A minibinder on the strands and helices of an AsnC-type protein

The binder covers a surface of an HTH asnC-type domain-containing protein from Bacteroidota where a strand and the loop after it lie beside a helix. This surface offers backbone groups for hydrogen bonding, and methionines and aromatic rings for packing.

Target sequence: MDALDKTILEHLEFDGRSSMQDLSELTGLSRSAVFTRVKRMEDQGVIAGYTVRVNRKKLGMEIRAYCNVTLKLHERELLEEFEGNIGRHREVRSCFHLTGSFDYLVEVEVPNMEAYHRFITQRLAAMPNIATVQSMFVMKDILNK

Starting minibinder, 85 residues: SRPRDELRAAQLRLLRLLRRGFPTVGLRLPDGIDERAVRDHPEHEVVVMFFEYYGKFYIENYPNSRDAGAIAEAYAEFRRAVAAQ

Here is the predicted structure of the unmutated complex.
């Protein structure tokens, strides 16, 4: 990873639809040299994939929350069961297994408070092995990443 | 401001009443909005949406419960305070 690779990568993080020509003009490299570097970064897994950032509020997602979750029992099979189940809920945008007082931090996006209530009561808290759920509503996304 | 202070006071009263009322009907009020959120950010849309939903939820589903009258009165005060914003 040299300085030109980093420049390409940072620009692609900003504008993932950049062309080889755009990156060539940015770096001073030929289009073929840019292609080779991008392909190498993809093959090495430095570029892990391509996606879009979505303005979820414009899709009607008015509630964003983070839930601190603890489990009753911490046997490996039960952790794996939780982790396998939590990803099946479209309301769940991310989930992290963390150190500290809680076991998981779950990011949730839903259209309104009724949908949030249904998610908490019927999906999250109803899962087996849940000991506690503590909700925190997002008031402002400061960095908007 | 005076309208913001009135909203805060109405929300604190409604929060207290909902926390008391939900257990008496076998439920628990979700804990995402607390006294600090109400004190510091009474006008924030997520705080307002929380009370709009859970106040109405209680009144509509448990109209004959012990706390229904007090919650309905607090909810009406809250709705007037929101309208004044």
């Amino acid at each position: 990873m040299d300085a030109l690779d980093k420049t390409i990568l940072e620009h692609l993080e900003f504008d993932g639809r950049s062309s080889m020509q755009d990156l060539s003009e940015l770096t001073g490299l030929s289009r073929s040299a840019v292609f080779t570097r991008v392909k190498r970064m993809e093959d090495q897994g430095v570029i892990a994939g391509y996606t879009v950032r979505v303005n979820r509020k414009k899709l009607g997602m008015e509630i964003r929350a983070y839930c601190n979750v603890t489990l009753k029992l911490h046997e490996r099979e039960l952790l794996e069961e939780f982790e396998g189940n939590i990803g099946r809920h479209r309301e769940v945008r991310s989930c992290f297994h963390l150190t500290g007082s809680f076991d998981y931090l779950v990011e949730v996006e839903v259209p309104n408070m009724e949908a949030y209530h249904r998610f908490i009561t019927q999906r999250l808290a109803a899962m087996p092995n849940i000991a506690t759920v503590q909700s925190m509503f997002v008031m402002k996304d400061i960095l908007n990443k | 401001s005076r309208p913001r202070d009135e909203l805060r006071a109405a929300q604190l009263r409604l929060l207290r009443l909902l926390r008391r009322g939900f257990p008496t009907v076998g439920l628990r009020l979700p804990d995402g909005i607390d006294e600090r959120a109400v004190r510091d950010h009474p006008e924030h849309e997520v705080v307002v949406m929380f009370f709009e939903y859970y106040g109405k939820f209680y009144i509509e589903n448990y109209p004959n419960s012990r706390d229904a009258g007090a919650i309905a009165e607090a909810y009406a005060e809250f709705r007037r305070a929101v309208a004044a914003q």

Every structure and outcome here reflects a computational model's view of the interface, not a laboratory measurement. Mutations are always in the binder, and each trial modifies the best design so far, the incumbent.

Trial 1 puts isoleucine in place of Asp31 and lysine in place of Phe57. The predicted interaction keeps about the incumbent's strength. Loop residue 31 gives up packing against target Gln134 and a hydrogen bond to the backbone of target Ser135, while binder Pro30 gains contact with target Tyr116. Lysine, in the third helix, meets target His117 as the ring did. Losses and gains may offset each other, and neither mutation is kept.

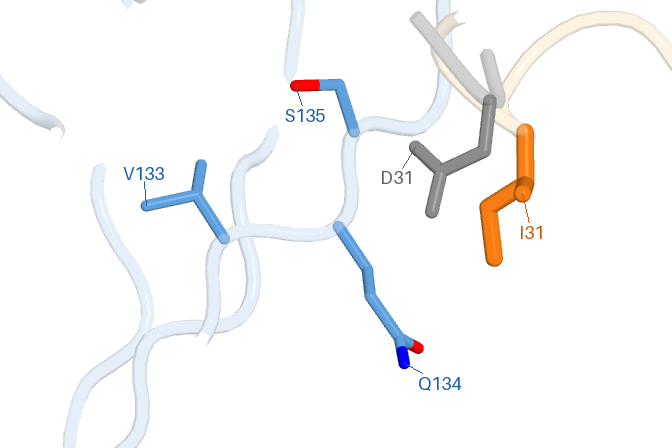
Isoleucine (orange) in place of Asp31 (gray), with target Val133, Gln134 and Ser135 (blue). Throughout, dashed lines are the polar contacts of just the one model drawn; the text goes by what most predictions agree on, which may be fewer bonds.

Trial 2 puts glutamate in place of Asp31, lysine of Ile33, glycine of Phe50 and asparagine of Tyr53. Against the incumbent, the variant loses heavily on predicted affinity. Ile33 and Phe50 ordinarily cover target Phe137, and Tyr53 lies against target Met113, Glu114 and His117. The variant cannot be placed reliably, plausibly because so much nonpolar surface is gone.

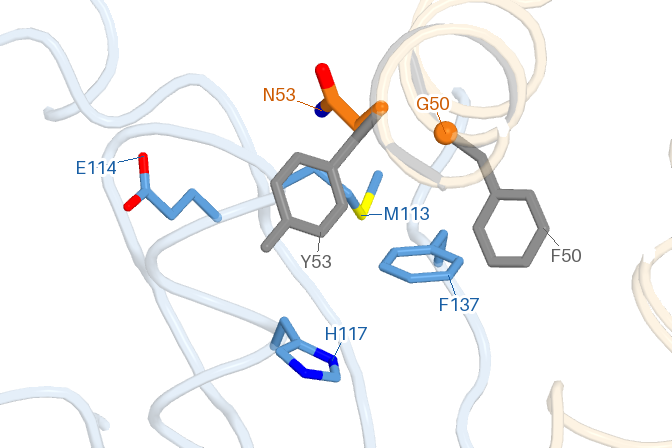
Binder Asn53 and Gly50, overlaid on the incumbent's pose, with target Met113, His117 and Phe137.

Trial 3 puts serine in place of Gly32, alanine of Val46, tyrosine of Phe50 and leucine of Tyr53. This form is predicted to grip far less tightly. Its position is uncertain, but shrinking Val46 and adding a hydroxyl to Phe50 could both disturb packing around target Phe137.

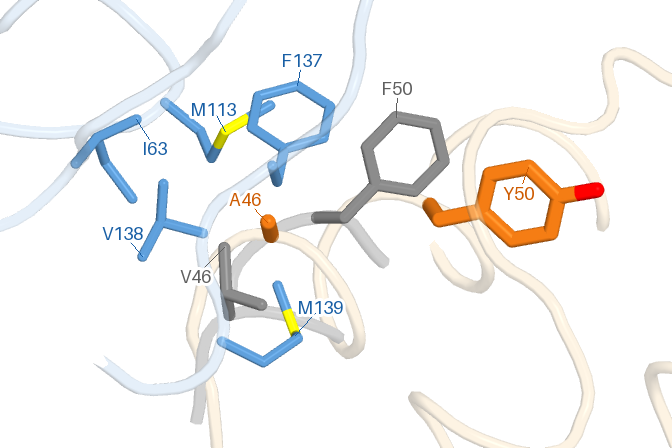
Binder Ala46 and Tyr50, with target Ile63, Met113 and Phe137.

Trial 4 puts histidine in place of Tyr53 and serine in place of Tyr54. In the model, it behaves as a severely compromised binder. Both tyrosines rest on target Met113 and His117, and Tyr54 hydrogen-bonds to that histidine. Smaller polar residues presumably cannot cover this helical patch, and no dependable complex emerges.

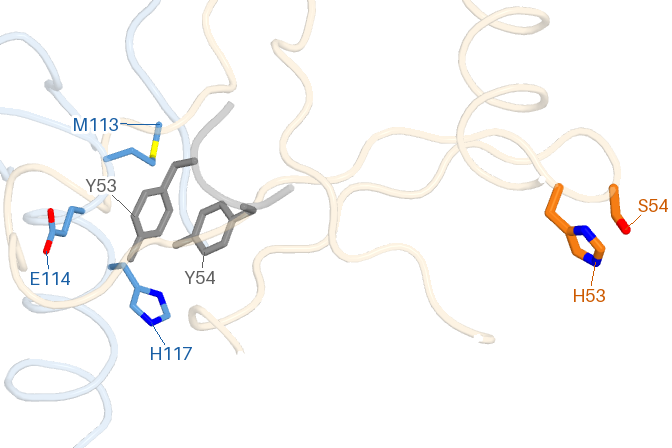
Binder His53 and Ser54, overlaid on the incumbent's pose, with target Met113 and His117.

Trial 5 puts tryptophan in place of His44. The computation ranks it far below the incumbent. This loop histidine both touches target Met139 and hydrogen-bonds to its backbone. The bulky indole may be unable to do both, although its own contacts are unresolved.

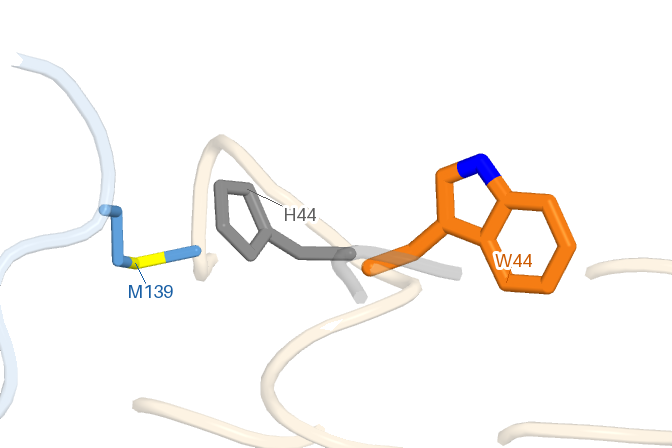
Binder Trp44, overlaid on the incumbent's pose, with target Met139.

Trial 6 puts tyrosine in place of His44 and arginine in place of Tyr53. In silico, affinity declines sharply. Contacts with target Met139 and with the helical patch change together, and without a trustworthy structure their costs cannot be separated.

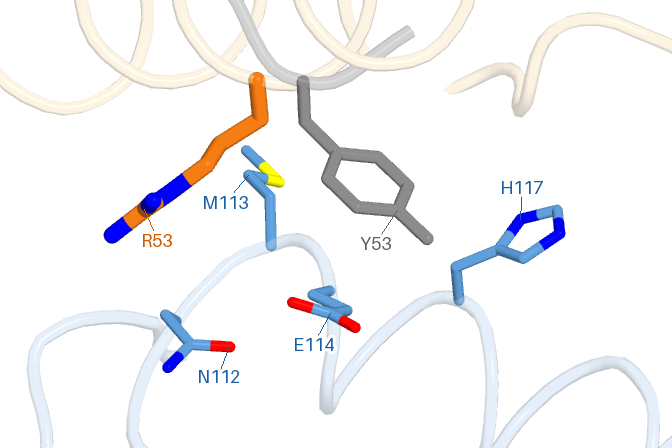
Binder Arg53, with target Met113, Glu114 and His117.

Trial 7 puts glutamine in place of Tyr54. The predicted interaction loses much of its strength, and the binder has no clear placement. Glutamine can still form hydrogen bonds, so the likelier loss is the ring that lies against target Met113 and His117.

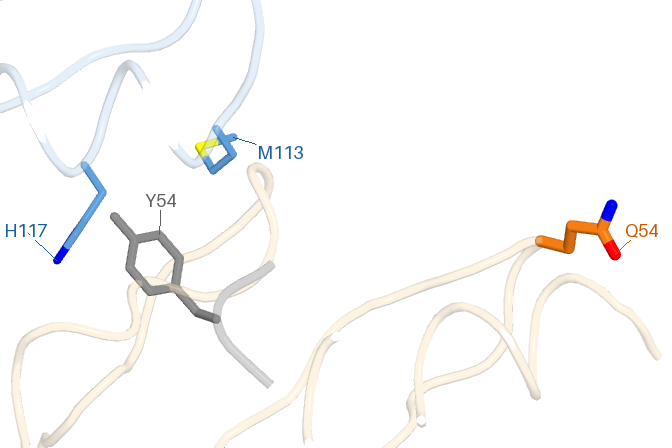
Binder Gln54, overlaid on the incumbent's pose, with target Met113 and His117.

Trial 8 puts phenylalanine in place of His44 and tryptophan in place of Met49. The variant loses to the incumbent on predicted affinity. The phenyl ring cannot hydrogen-bond to target Met139, and tryptophan may crowd target Ile63, where the flexible methionine fits. The new geometry is too uncertain to confirm either explanation.

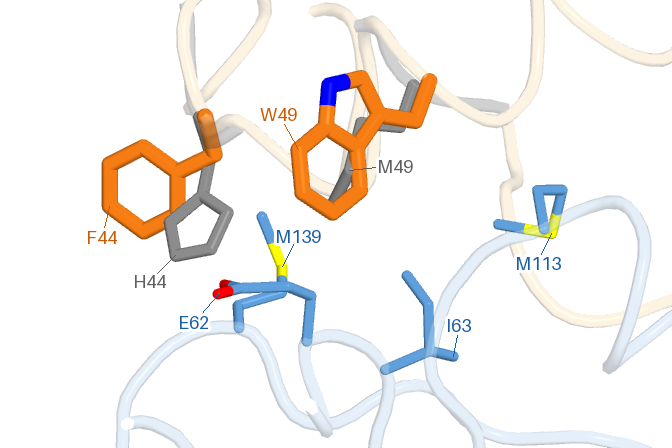
Binder Trp49 and Phe44, with target Ile63, Met113 and Met139.

Trial 9 puts phenylalanine in place of Gly32, glutamine of His44, leucine of Phe50 and asparagine of Tyr54. The modelled grip is far looser, with no settled orientation. Among several possible causes, leucine may fail to bridge target Met113 and Phe137 as Phe50 does.

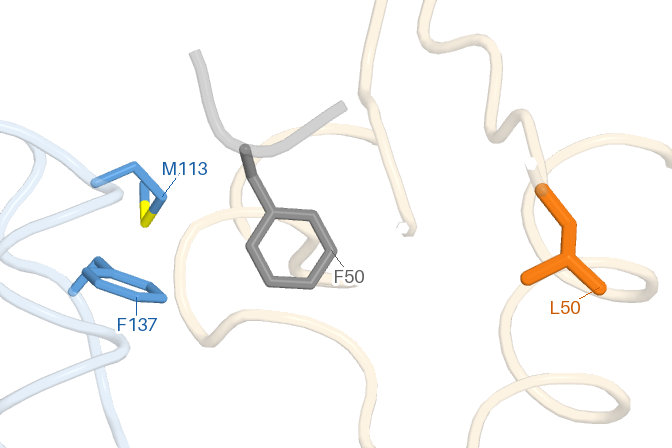
Binder Leu50, overlaid on the incumbent's pose, with target Met113 and Phe137.

Trial 10 puts arginine in place of His44 and isoleucine in place of Tyr53. The variant is predicted to be a much poorer binder. Its contacts are unknown, but arginine may be too long for the site at target Met139, and isoleucine offers the helical patch no flat face.

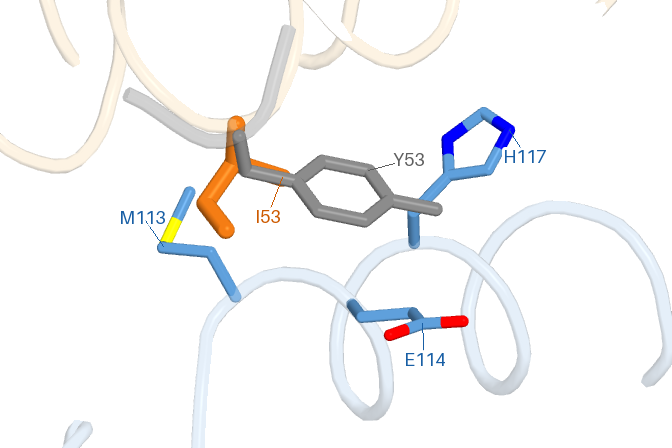
Binder Ile53, with target Met113, Glu114 and His117.

Trial 11 puts glutamine in place of Asp31, threonine of Gly32, leucine of His41 and serine of Tyr53. The prediction places it far below the incumbent and yields no credible arrangement. Losing the tyrosine ring is a likely cause, though the loop changes beside target Ser135 and Met139 may contribute.

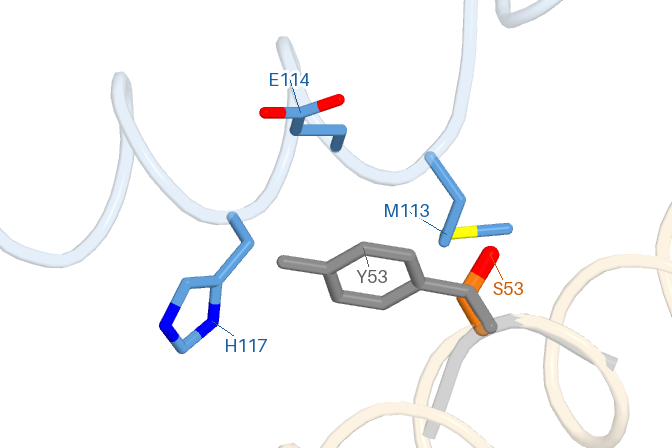
Binder Ser53, overlaid on the incumbent's pose, with target Met113, Glu114 and His117.

Trial 12 puts histidine in place of Met49. Computed affinity declines. From the third helix, methionine reaches target Ile63, whereas histidine loses that contact and only grazes target Met113. A flexible nonpolar chain appears to suit the isoleucine better than a polar ring.

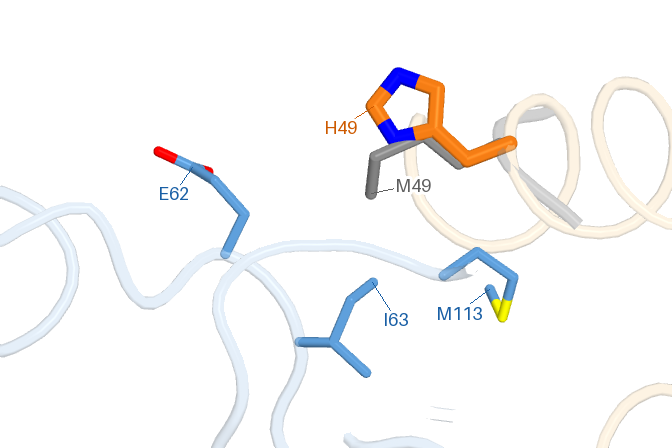
Binder His49, with target Glu62, Ile63 and Met113.

Trial 13 puts lysine in place of His44, tyrosine of Val47, serine of Tyr53 and glutamine of Tyr54. The predicted interaction weakens greatly, leaving the contacts undefined. Both rings on target Met113 disappear and two neighbours of target Met139 change, though trial 7 suggests that Gln54 alone could account for the fall.

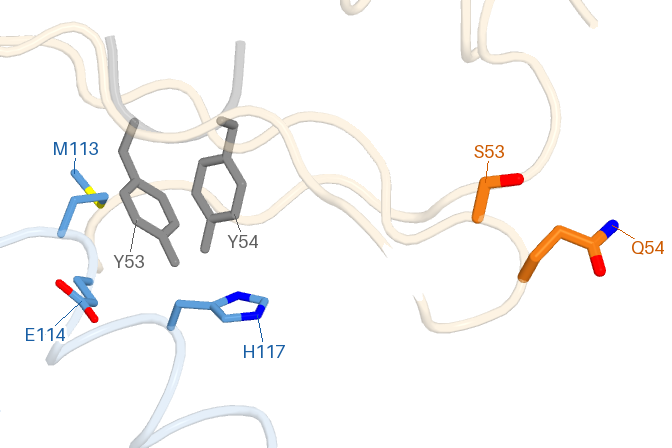
Binder Ser53 and Gln54, overlaid on the incumbent's pose, with target Met113 and His117.

Trial 14 puts leucine in place of Ile33, valine of His41, aspartate of His44 and lysine of Val47. It loses by a wide margin on predicted affinity. Positions 41, 44 and 47 adjoin target Met139, whose nonpolar side chain may tolerate new charges poorly. No reliable structure is available to check this.

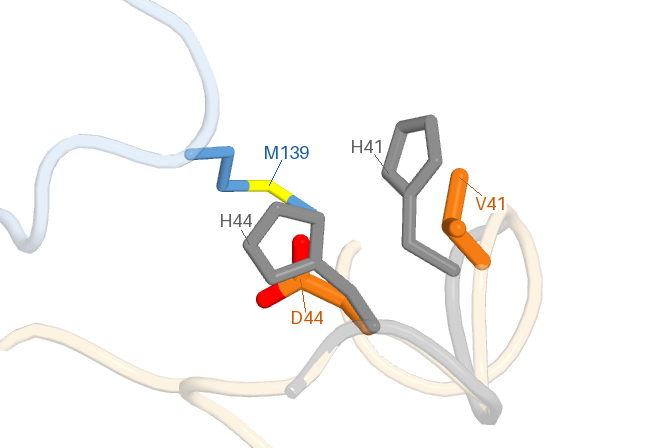
Binder Asp44 and Val41, overlaid on the incumbent's pose, with target Met139.

Trial 15 puts threonine in place of Asp31. This form is predicted to grip more tightly and becomes the incumbent. Aspartate contacts target Gln134 and bonds to the backbone of target Ser135, while threonine merely brushes Ser135, so the contacts do not explain the gain. Removing a charge beside the strand may help.

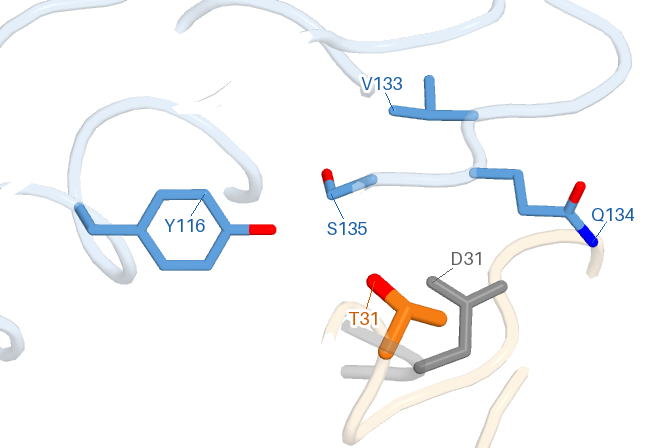
Binder Thr31, with target Tyr116, Gln134 and Ser135.

Trial 16 puts threonine in place of Ala37 and phenylalanine in place of Tyr54. The variant behaves as an improved binder in the model, and both mutations are kept. Thr37, in the second helix, adds a light touch on target Met139. Phe54 retains the packing against target Met113 and His117, and binder Tyr53 takes over hydrogen bonding to that histidine. The hydroxyl at 54 therefore seems dispensable, although neither mutation can be credited alone.

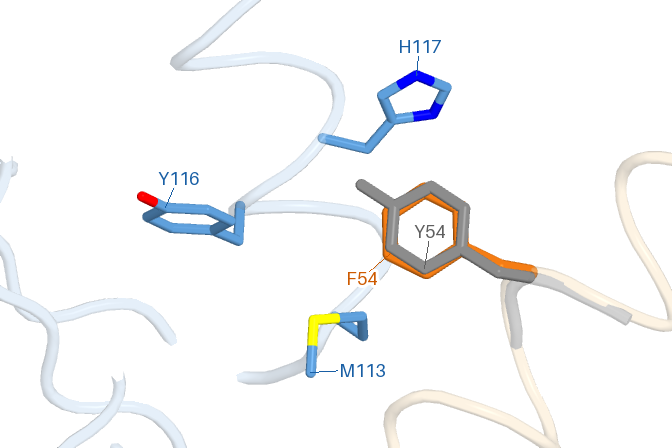
Binder Phe54, with target Met113, Tyr116 and His117.

Trial 17 puts arginine in place of Gly32 and aspartate in place of Phe50. The computation ranks it far below the incumbent and cannot position it with confidence. In the incumbent, Gly32 pairs with target Ser135 backbone to backbone. Arginine may distort that pairing, while aspartate would bring a charge between the target's nonpolar Met113 and Phe137.

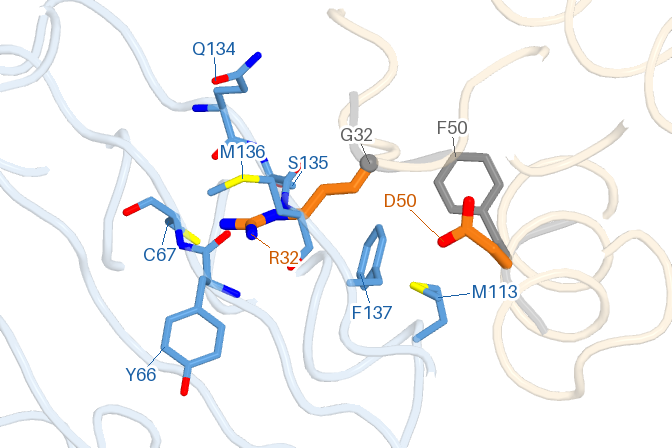
Binder Arg32 and Asp50, overlaid on the incumbent's pose, with target Met113, Ser135 and Phe137.

Trial 18 puts asparagine in place of Pro30, aspartate of Glu43, asparagine of His44 and histidine of Ala68. In silico, affinity improves, and all four are carried forward. Proline, which lacks a backbone NH, only skims target Ser135. Asn30 pairs with that residue's backbone, bonds to the backbone of target Val133 and rests against target Gln134. Asn44 preserves both the hydrogen bond and the packing at target Met139, while positions 43 and 68 remain without steady target contact.

Nearby, binder Thr31 trades a bond to the target's Ser135 backbone, present in the preceding incumbent, for contact with target Phe137, and binder Phe54 shifts from target Met113 to Tyr116. Better strand pairing is a plausible source of the gain, but no variant isolates it.

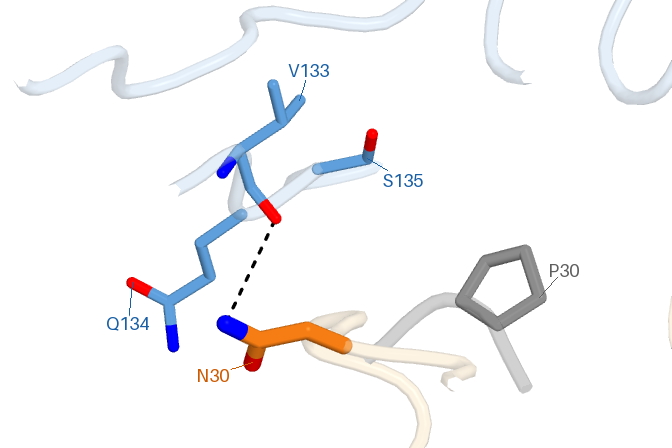
Binder Asn30, with target Val133, Gln134 and Ser135.

Trial 19 puts arginine in place of Asp5. The predicted interaction stays about as strong. Neither residue makes lasting contact with the target from the first helix, which probably explains why reversing the charge matters little. The incumbent stands.

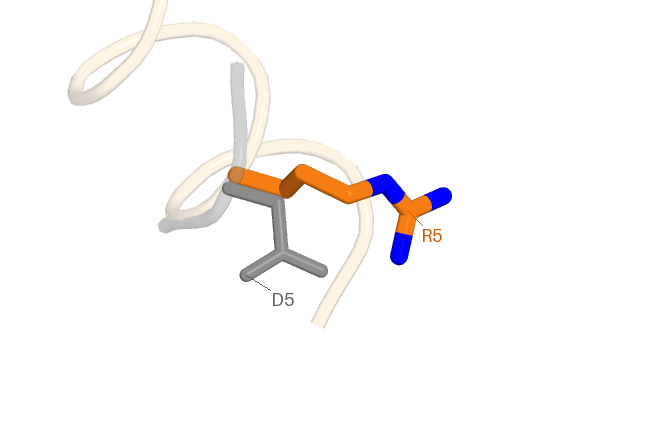
Arginine in place of binder Asp5, with no target residue close enough to draw.

The best design comes from trial 18 and is predicted to bind far better than the start. It carries Asn30, Thr31, Thr37, Asp43, Asn44, Phe54 and His68.

Final sequence: SRPRDELRAAQLRLLRLLRRGFPTVGLRLNTGIDERTVRDHPDNEVVVMFFEYFGKFYIENYPNSRDHGAIAEAYAEFRRAVAAQ

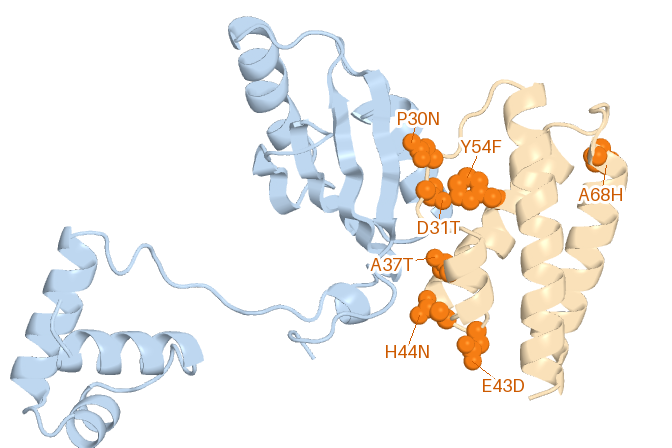
The final complex, with the target pale blue, the binder pale orange and side chains that differ from the start as orange spheres.

The predictions favor a nonpolar centre bordered by hydrogen bonds to the target's backbone. Binder Phe50, Tyr53 and Phe54 supply aromatic rings for the target helix bearing Met113 and His117. Binder Ile33, Val46 and Phe50 cover target Phe137, and a flexible methionine at 49 serves target Ile63. At the borders, binder Asn30 and Gly32 pair with the target strand, threonine is preferred to aspartate between them, and a compact hydrogen-bond donor at 44, histidine or asparagine, holds target Met139. Binder Glu45 forms a salt bridge with target Lys57 but also lies near target Glu62, and its value is untested.

The predictions disfavor bulk at 44, histidine at 49 and loss of the ring at 54. Every variant that replaces Phe50 or Tyr53, or puts a charged residue at 44, also fares far worse, though always alongside other mutations.